# Side-chain changes at an antibody interface with precorrin methylase

The target was a bacterial precorrin methylase.

Target sequence: MIVEFGMGTSLRRGDYTEAAARAVRAALWRNSINLAEYMGVEKGDMRIEVRIACAKPEAVDVAELAGIFPYGQITFAVEKGGLDVERPEGVGKPMVMAQAALIVSLEVLQ

Starting antibody Fv, numbered sequentially along each chain: VH: EVQLVESGGGLVQPGGSLRLSCAASGFTLSKSPMNWVRQAPGKGLEWVSWISKDGNNKYYADSVKGRFTISRDNAKNSLSLQMNSLRDEDTAVYYCARIRSSLDKEKKDVWGQGTTVTVSS VL: DIQMTQSPSSVSASVGDRVTITCRASQGISAYLAWYQQKPGKAPKFLIYAASRLESGVPSRFSGSGSGTDFTLTISSLQPEDFATYYCLQYYNIAFTFGGGTKVEIK

A model of the two together, with the target as the first chain:
Amino acid sequence: MIVEFGMGTSLRRGDYTEAAARAVRAALWRNSINLAEYMGVEKGDMRIEVRIACAKPEAVDVAELAGIFPYGQITFAVEKGGLDVERPEGVGKPMVMAQAALIVSLEVLQ
Amino acid sequence: EVQLVESGGGLVQPGGSLRLSCAASGFTLSKSPMNWVRQAPGKGLEWVSWISKDGNNKYYADSVKGRFTISRDNAKNSLSLQMNSLRDEDTAVYYCARIRSSLDKEKKDVWGQGTTVTVSS
Amino acid sequence: DIQMTQSPSSVSASVGDRVTITCRASQGISAYLAWYQQKPGKAPKFLIYAASRLESGVPSRFSGSGSGTDFTLTISSLQPEDFATYYCLQYYNIAFTFGGGTKVEIK
């Protein structure tokens, strides 16, 4: 089992899906190639649990995030978290932040 | 104004092939993941397939995996479902759909009228 | 895959009745549940997303509730146009899955 973390923001749009996608891409880009090679398995045999934390979990379009993964068996868990920053003078949408954890394991062990 | 129109349904023998098409108007298909959903006569709705907005990621129900291929042509604003090795149980009305999964008011749920596929000897 | 068990499979009711339909997920899906209405020969009509949020133009007699595994669609006072089949859909994970449907019929 390997765990990778990422953080993403949506500073202009206040878009929770955009922030979550950036968090997932940050975690995935950093270590995804090494993960498959390190475990010595086919990419399609990997199970990836994607945990997302943001201030408004229900606003995350999970189906959109599924499109980020070119391989593996992907499952999602979205929970309350994040660290939104209100804009000066309270004008407009907050600057949103999301965190992601990619928890990777082998399907073969199941 | 926003519309999805399926076509390509018809009668086919078991083991045959058929290609369904879905044309979008009033919105840009390339901005949304898309789905195929089917409904056998007298039965409930069954999700069939999903494709990412850039077309690079595809998911299938176990019942059709290996036989059906979803694709999209974003330049033509269209979605397709290639159906091979058809079986009697594939007989259904096939809908293309943008299934709303977002709180974003701009990403409305959109369904076509459906196209009928009949697999019969 | 996440299995969606919908009940009852059918209900006979009169205009003005309160109708309650339930949907149970085989695992937690947070609030990623939608409700659809379908009339014979028509495409499904979207009613509710995020378990409890009404789509624009849906009458306020429709309401949804629930989180986690247990969800409810309520029609507070059934109208003639509400006789239809209702489906829940989980969109928490792909593959998306529908419940088996609940047919609401005139008593």

All structures and binding effects described here were predicted by computation, and none was measured experimentally.

## 1. Light-chain F96L

The calculation strongly disfavored light-chain F96L relative to the starting design. Phe96, in CDR-L3, had only grazed target Ala63, yet with leucine the antibody could not be placed reliably. The ring may have filled space that supported the surrounding loops.

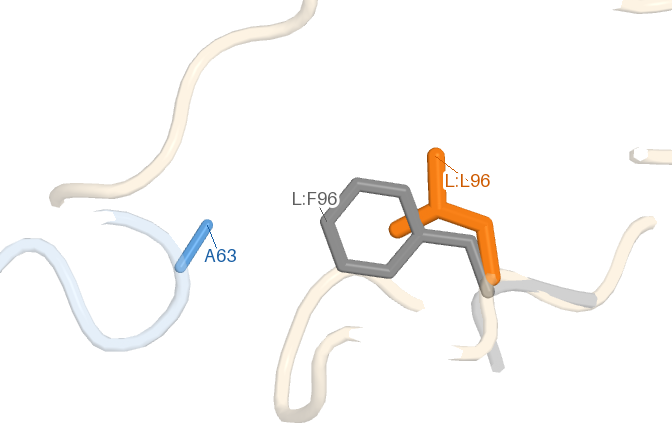
Light-chain F96L overlaid on the earlier pose, with the old side chain gray, the new one orange and target Ala63 blue. In every panel, a dashed line is a polar contact in that particular model; the text follows the consensus of the predictions, so the two can differ.

## 2. Heavy-chain W50N

Heavy-chain W50N was predicted to diminish binding greatly. In CDR-H2, Trp50 had lightly touched the helical target residues Ala63, Ala66 and Gly67. The variant had no dependable binding geometry, perhaps because a small amide could not replace the broad indole facing this largely nonpolar patch.

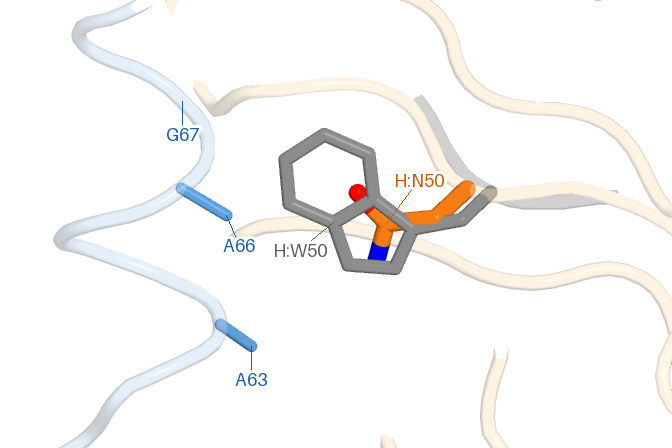
Heavy-chain W50N beside target Ala63, Ala66 and Gly67.

## 3. Heavy-chain S102R

With heavy-chain S102R, the modelled interaction became much weaker. Ser102 of CDR-H3 had rested against target Asp61. Arginine can pair with aspartate, but no trustworthy complex emerged, suggesting that its bulk outweighed any benefit of its charge.

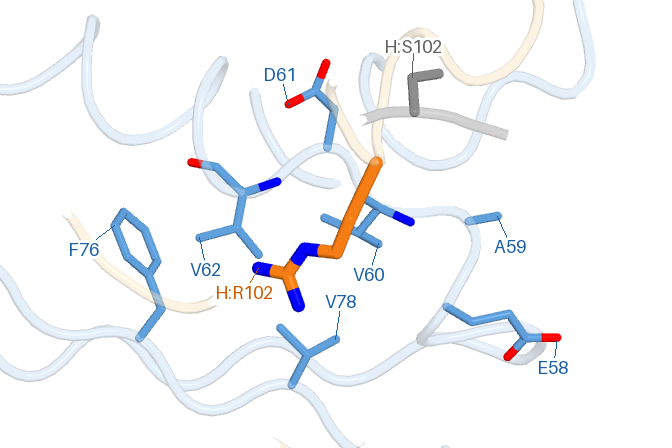
Heavy-chain S102R overlaid on the earlier pose, near target Glu58 to Val62, Phe76 and Val78.

## 4. Heavy-chain L103P

Heavy-chain L103P gave a far poorer predicted binder. Leu103, also in CDR-H3, had lain against Glu58 and Ala59 in a target helix. The variant's contacts were uncertain, but proline probably sacrificed this packing while restricting the loop's backbone.

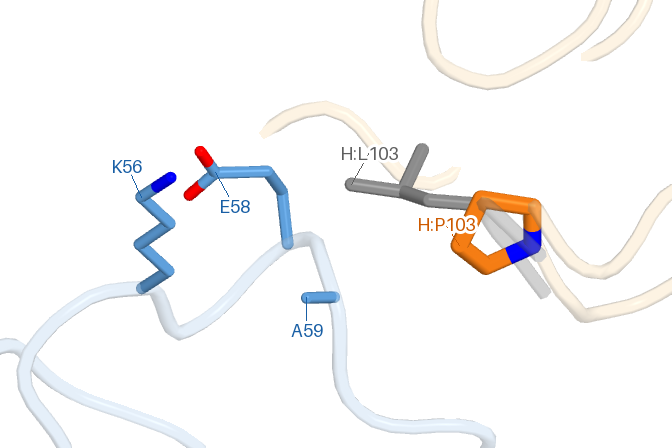
Heavy-chain L103P with target Lys56, Glu58 and Ala59.

## 5. Heavy-chain Y59V

The heavy-chain change Y59V was disfavored by the calculation. Tyr59 in CDR-H2 had brushed target Ala66, Phe69 and Ile74. Valine may have been too short to cover this hydrophobic patch, although the variant could not be positioned well enough to tell.

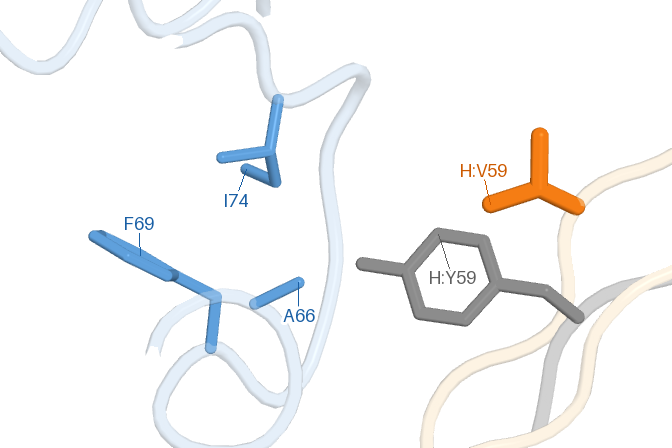
Heavy-chain Y59V near target Ala66, Phe69 and Ile74.

## 6. Heavy-chain P33V

Predicted binding fell sharply with heavy-chain P33V. Pro33 of CDR-H1 had made only marginal contact with target Glu64, and the variant's placement was unresolved. That contact did not explain the loss; proline may instead have maintained the loop's shape.

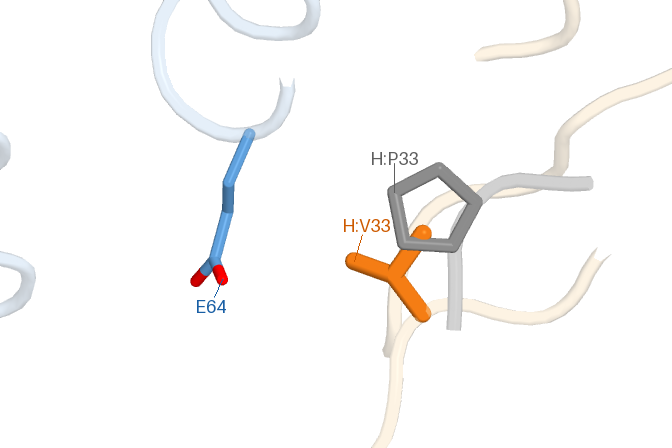
Heavy-chain P33V beside target Glu64.

## 7. Light-chain N93Q

Light-chain N93Q made the modelled interaction far weaker. Asn93 in CDR-L3 had nestled against Thr75 and Phe76 on a target strand, hydrogen-bonding to the Phe76 backbone. Glutamine yielded no reliable arrangement, possibly because its extra methylene carried the same amide out of register.

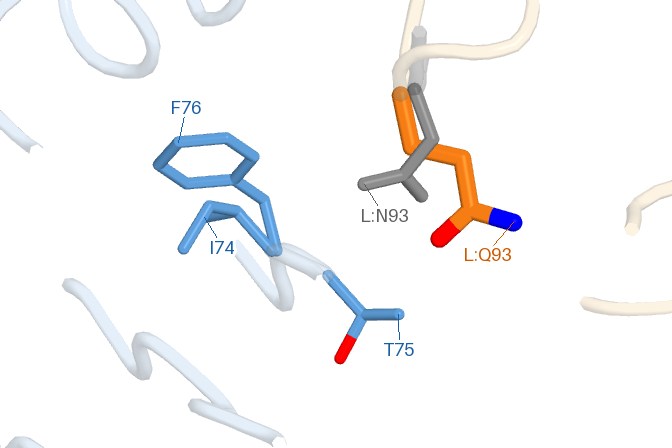
Light-chain N93Q with target Ile74, Thr75 and Phe76.

## 8. Heavy-chain L103I

Heavy-chain L103I was strongly disfavored by the calculation. Leucine's fit against target Glu58 and Ala59 gave way to an ill-defined complex. Isoleucine is similarly hydrophobic but branches nearer the backbone, so this result, like that for proline, pointed to a requirement for shape.

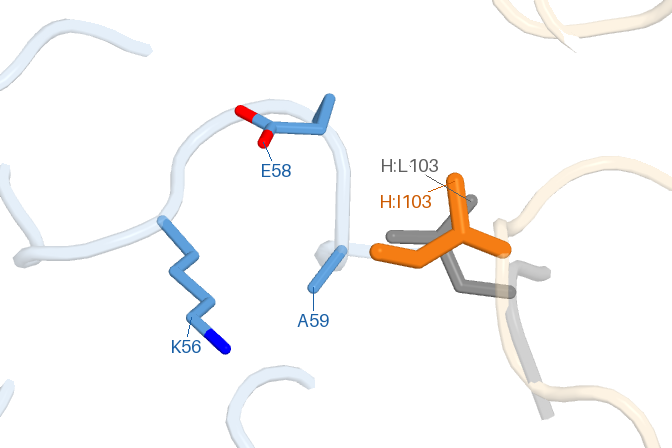
Heavy-chain L103I near target Lys56, Glu58 and Ala59.

## 9. Light-chain Y92R

A much poorer predicted binder resulted from light-chain Y92R. Tyr92 of CDR-L3 had covered target Phe76, Ala77 and Val78 and hydrogen-bonded to the backbone of Phe76 and Val78. Arginine's contacts could not be assigned, but its charge was presumably ill suited to this nonpolar surface.

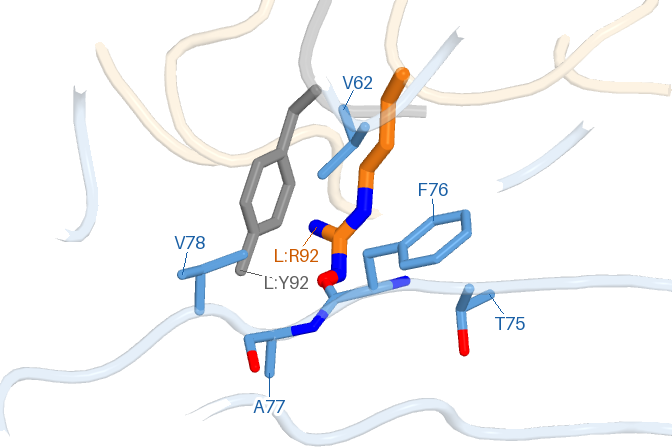
Light-chain Y92R with target Val62 and Thr75 to Val78.

## 10. Light-chain Y91N

Light-chain Y91N was predicted to diminish binding severely. Tyr91 had no persistent contact with the target, and the variant lacked a well-defined orientation, so contacts offered no explanation. The ring may have braced CDR-L3 from within the antibody.

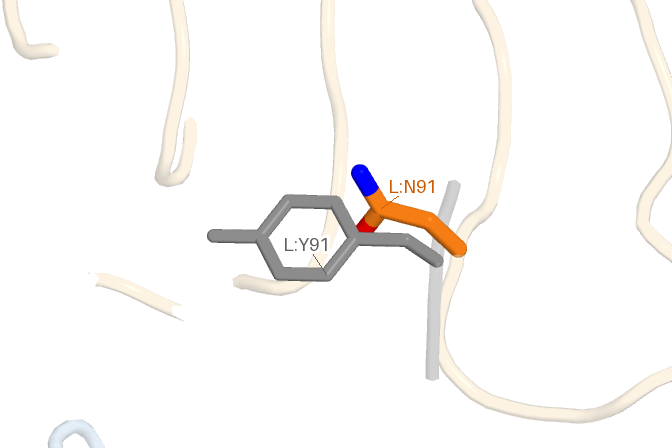
Light-chain Y91N, with no target residue close enough to be drawn.

## 11. Heavy-chain Y59E

The modelled interaction weakened greatly with heavy-chain Y59E. Tyrosine had skimmed target Ala66, Phe69 and Ile74, whereas the glutamate variant could not be located with confidence. The loss exceeded that with valine, consistent with an added cost of placing charge beside hydrophobic residues.

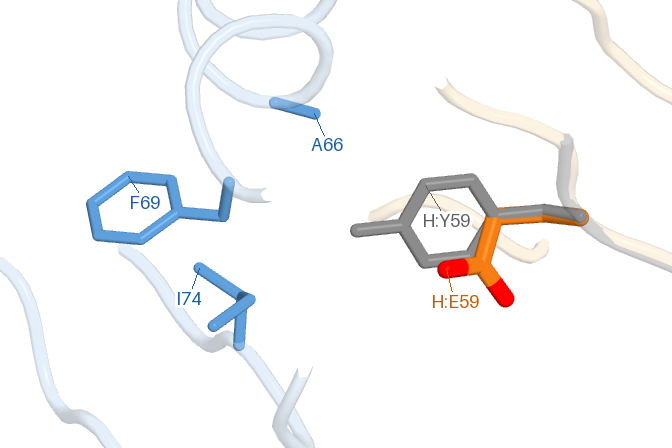
Heavy-chain Y59E overlaid on the earlier pose, near target Ala66, Phe69 and Ile74.

## 12. Light-chain N93R

Light-chain N93R was a far poorer predicted binder, and the starting design remained the current lead. No dependable contacts replaced those of asparagine with target Thr75 and Phe76. Together with glutamine, arginine suggested that longer side chains could not reproduce the close approach to the target backbone.

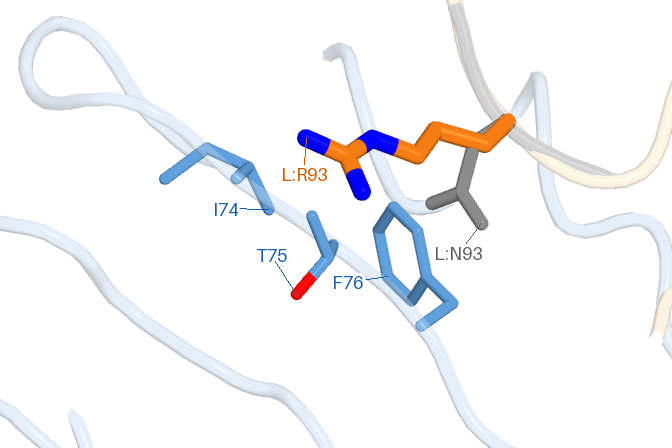
Light-chain N93R overlaid on the earlier pose, beside target Ile74, Thr75 and Phe76.

## 13. Light-chain Y92L

Light-chain Y92L was predicted to boost binding, and the variant became the current lead. Leucine gave up tyrosine's hydrogen bonds to the backbone of target Phe76 and Val78, and sat against target Val62 and Phe76. Taken with the arginine result, this implied that a good hydrophobic fit mattered more here than hydrogen bonding.

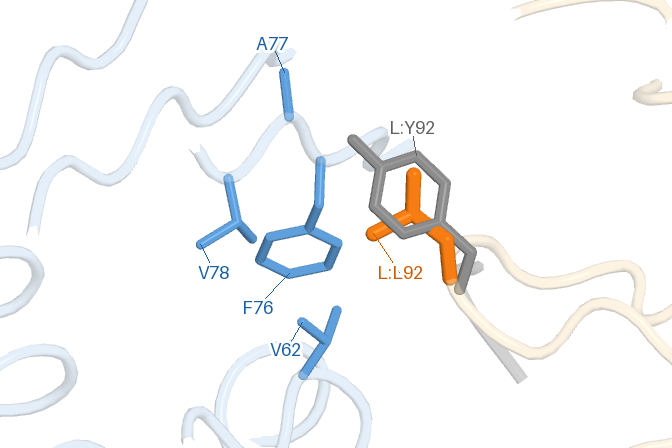
Light-chain Y92L with target Val62, Phe76, Ala77 and Val78.

## 14. Heavy-chain S101T

The calculation favored heavy-chain S101T, which was carried forward alongside light-chain Y92L. In CDR-H3, threonine preserved serine's hydrogen bond to target Asp61 and added packing against target Ala63. Light-chain Phe96 also settled against Ala63. The extra methyl group appeared to tighten this region without sacrificing the hydroxyl.

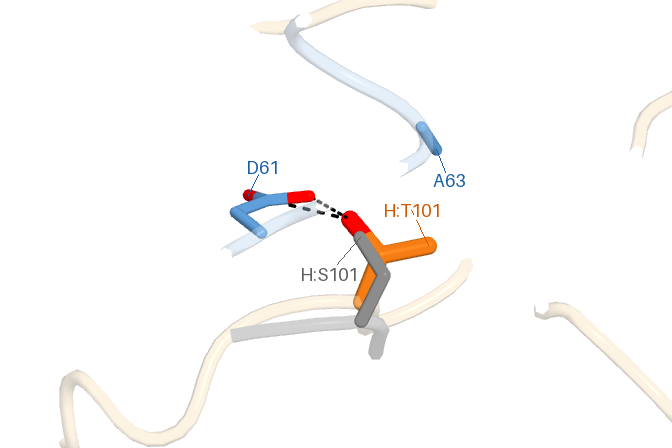
Heavy-chain S101T beside target Asp61 and Ala63.

## 15. Heavy-chain N57V

With heavy-chain N57V, the modelled interaction grew stronger, and the change joined the current lead. Asn57 of CDR-H2 had contacted target Gly67 and hydrogen-bonded to the backbone of target Phe69. Valine lost that bond but lay across Gly67, Phe69 and Pro70. Broader nonpolar contact probably outweighed a hydrogen bond for which water could compete.

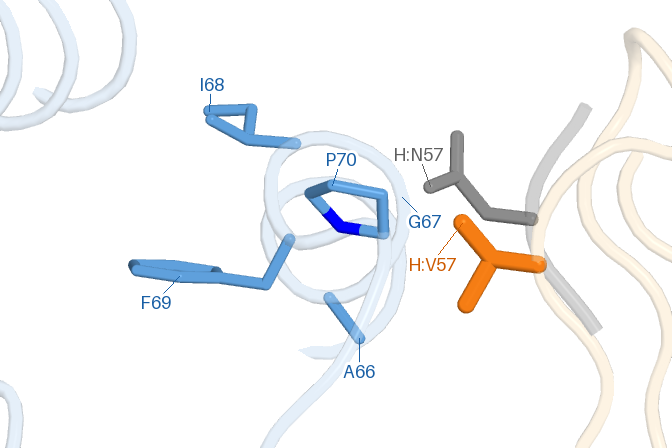
Heavy-chain N57V with target Ala66 to Pro70.

## 16. Light-chain R53K

Light-chain R53K left predicted binding essentially unchanged and was not retained. Arg53 in CDR-L2 had made only glancing contact with target Glu58, and lysine found no consistent partner. Exchanging one positive side chain for another seemed to matter little at this peripheral site.

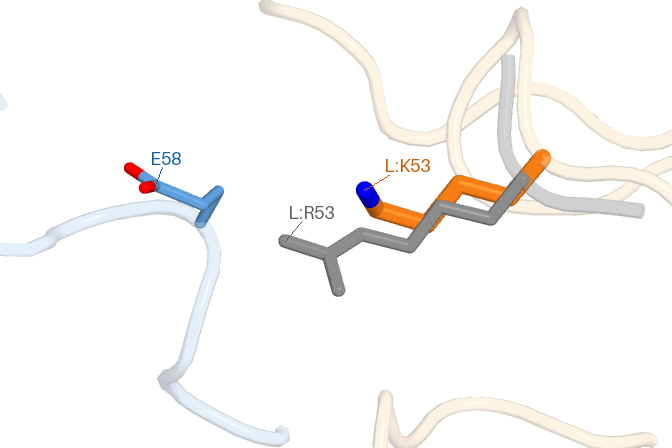
Light-chain R53K near target Glu58.

## 17. Heavy-chain S102F

Heavy-chain S102F produced a much poorer predicted binder than the current lead. Phenylalanine rested against target Asp61, as serine had, so the contacts did not account for the difference. Since arginine also fared badly, the position probably needed a small side chain.

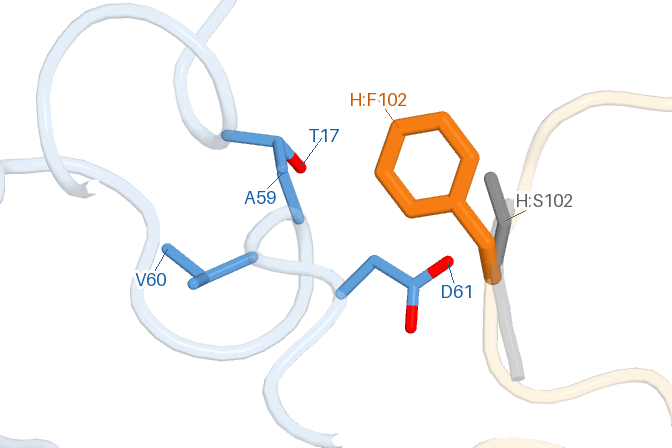
Heavy-chain S102F with target Thr17, Ala59, Val60 and Asp61.

## 18. Light-chain F96D

Light-chain F96D was predicted to diminish binding, and this step left the current lead in place. Aspartate did not maintain phenylalanine's contact with target Ala63. Heavy-chain Trp50 and light-chain Ile94 now met that residue, and Ile94 also reached target Ala66. However, light-chain Leu92 lost its packing against target Val62, as did light-chain Asn93 against target Phe76. As with leucine, removing the ring appeared to unsettle CDR-L3.

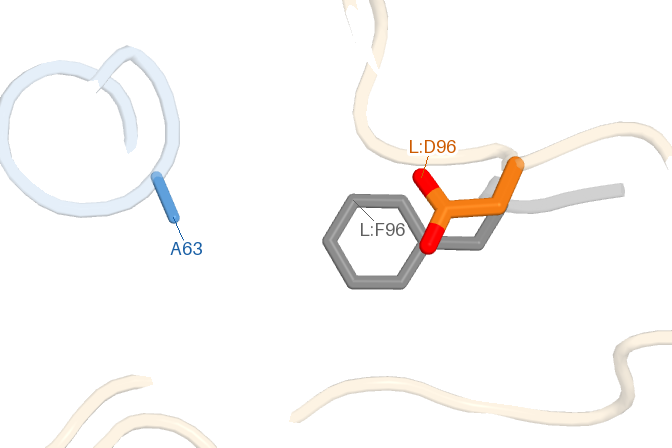
Light-chain F96D beside target Ala63.

## The resulting design and the preferences of the target

The best design combined light-chain Y92L with heavy-chain S101T and N57V, and was a far better predicted binder than the starting antibody.

Final sequence: VH: EVQLVESGGGLVQPGGSLRLSCAASGFTLSKSPMNWVRQAPGKGLEWVSWISKDGNVKYYADSVKGRFTISRDNAKNSLSLQMNSLRDEDTAVYYCARIRTSLDKEKKDVWGQGTTVTVSS VL: DIQMTQSPSSVSASVGDRVTITCRASQGISAYLAWYQQKPGKAPKFLIYAASRLESGVPSRFSGSGSGTDFTLTISSLQPEDFATYYCLQYLNIAFTFGGGTKVEIK

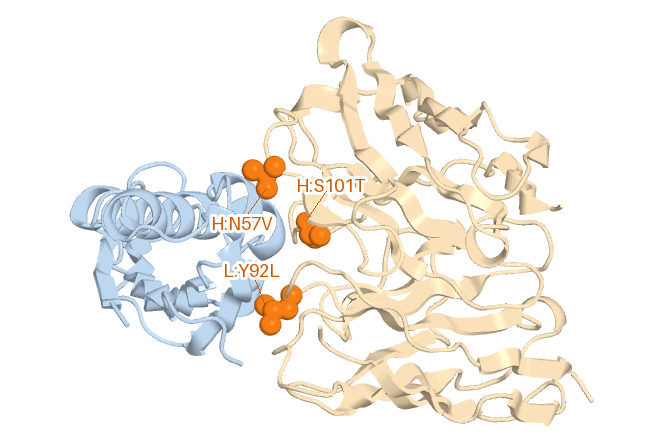
The final complex, with the target pale blue, the binder pale orange and the side chains that differ from the start as orange spheres.

In this confidently modelled interface, heavy-chain Lys53 formed a salt bridge with target Glu64. Light-chain Tyr32 hydrogen-bonded to the backbone of target Pro57 and Val60 and lay against target Val62 and Val78. Neither antibody position was varied.

Among the positions tested, the predictions favored aliphatic side chains on nonpolar patches: light-chain Leu92 against target Val62, heavy-chain Val57 against target Gly67, Phe69 and Pro70, and heavy-chain Leu103 against target Ala59 and neighboring Glu58. They favored compact polar residues at heavy-chain Thr101 and Ser102, beside target Asp61, and at light-chain Asn93, against the backbone of target Phe76. Aromatic rings were preferred at light-chain Phe96 and heavy-chain Trp50, facing target Ala63 and Ala66 respectively. Heavy-chain Tyr59 and Pro33 and light-chain Tyr91 were also best kept, despite little or no direct contact.

The predictions argued against bulk at heavy-chain position 102, proline or isoleucine at heavy-chain 103, longer side chains at light-chain 93, and charge at heavy-chain 59 or light-chain 92 and 96. Overall, they favored closer nonpolar packing with the supporting aromatic residues left intact.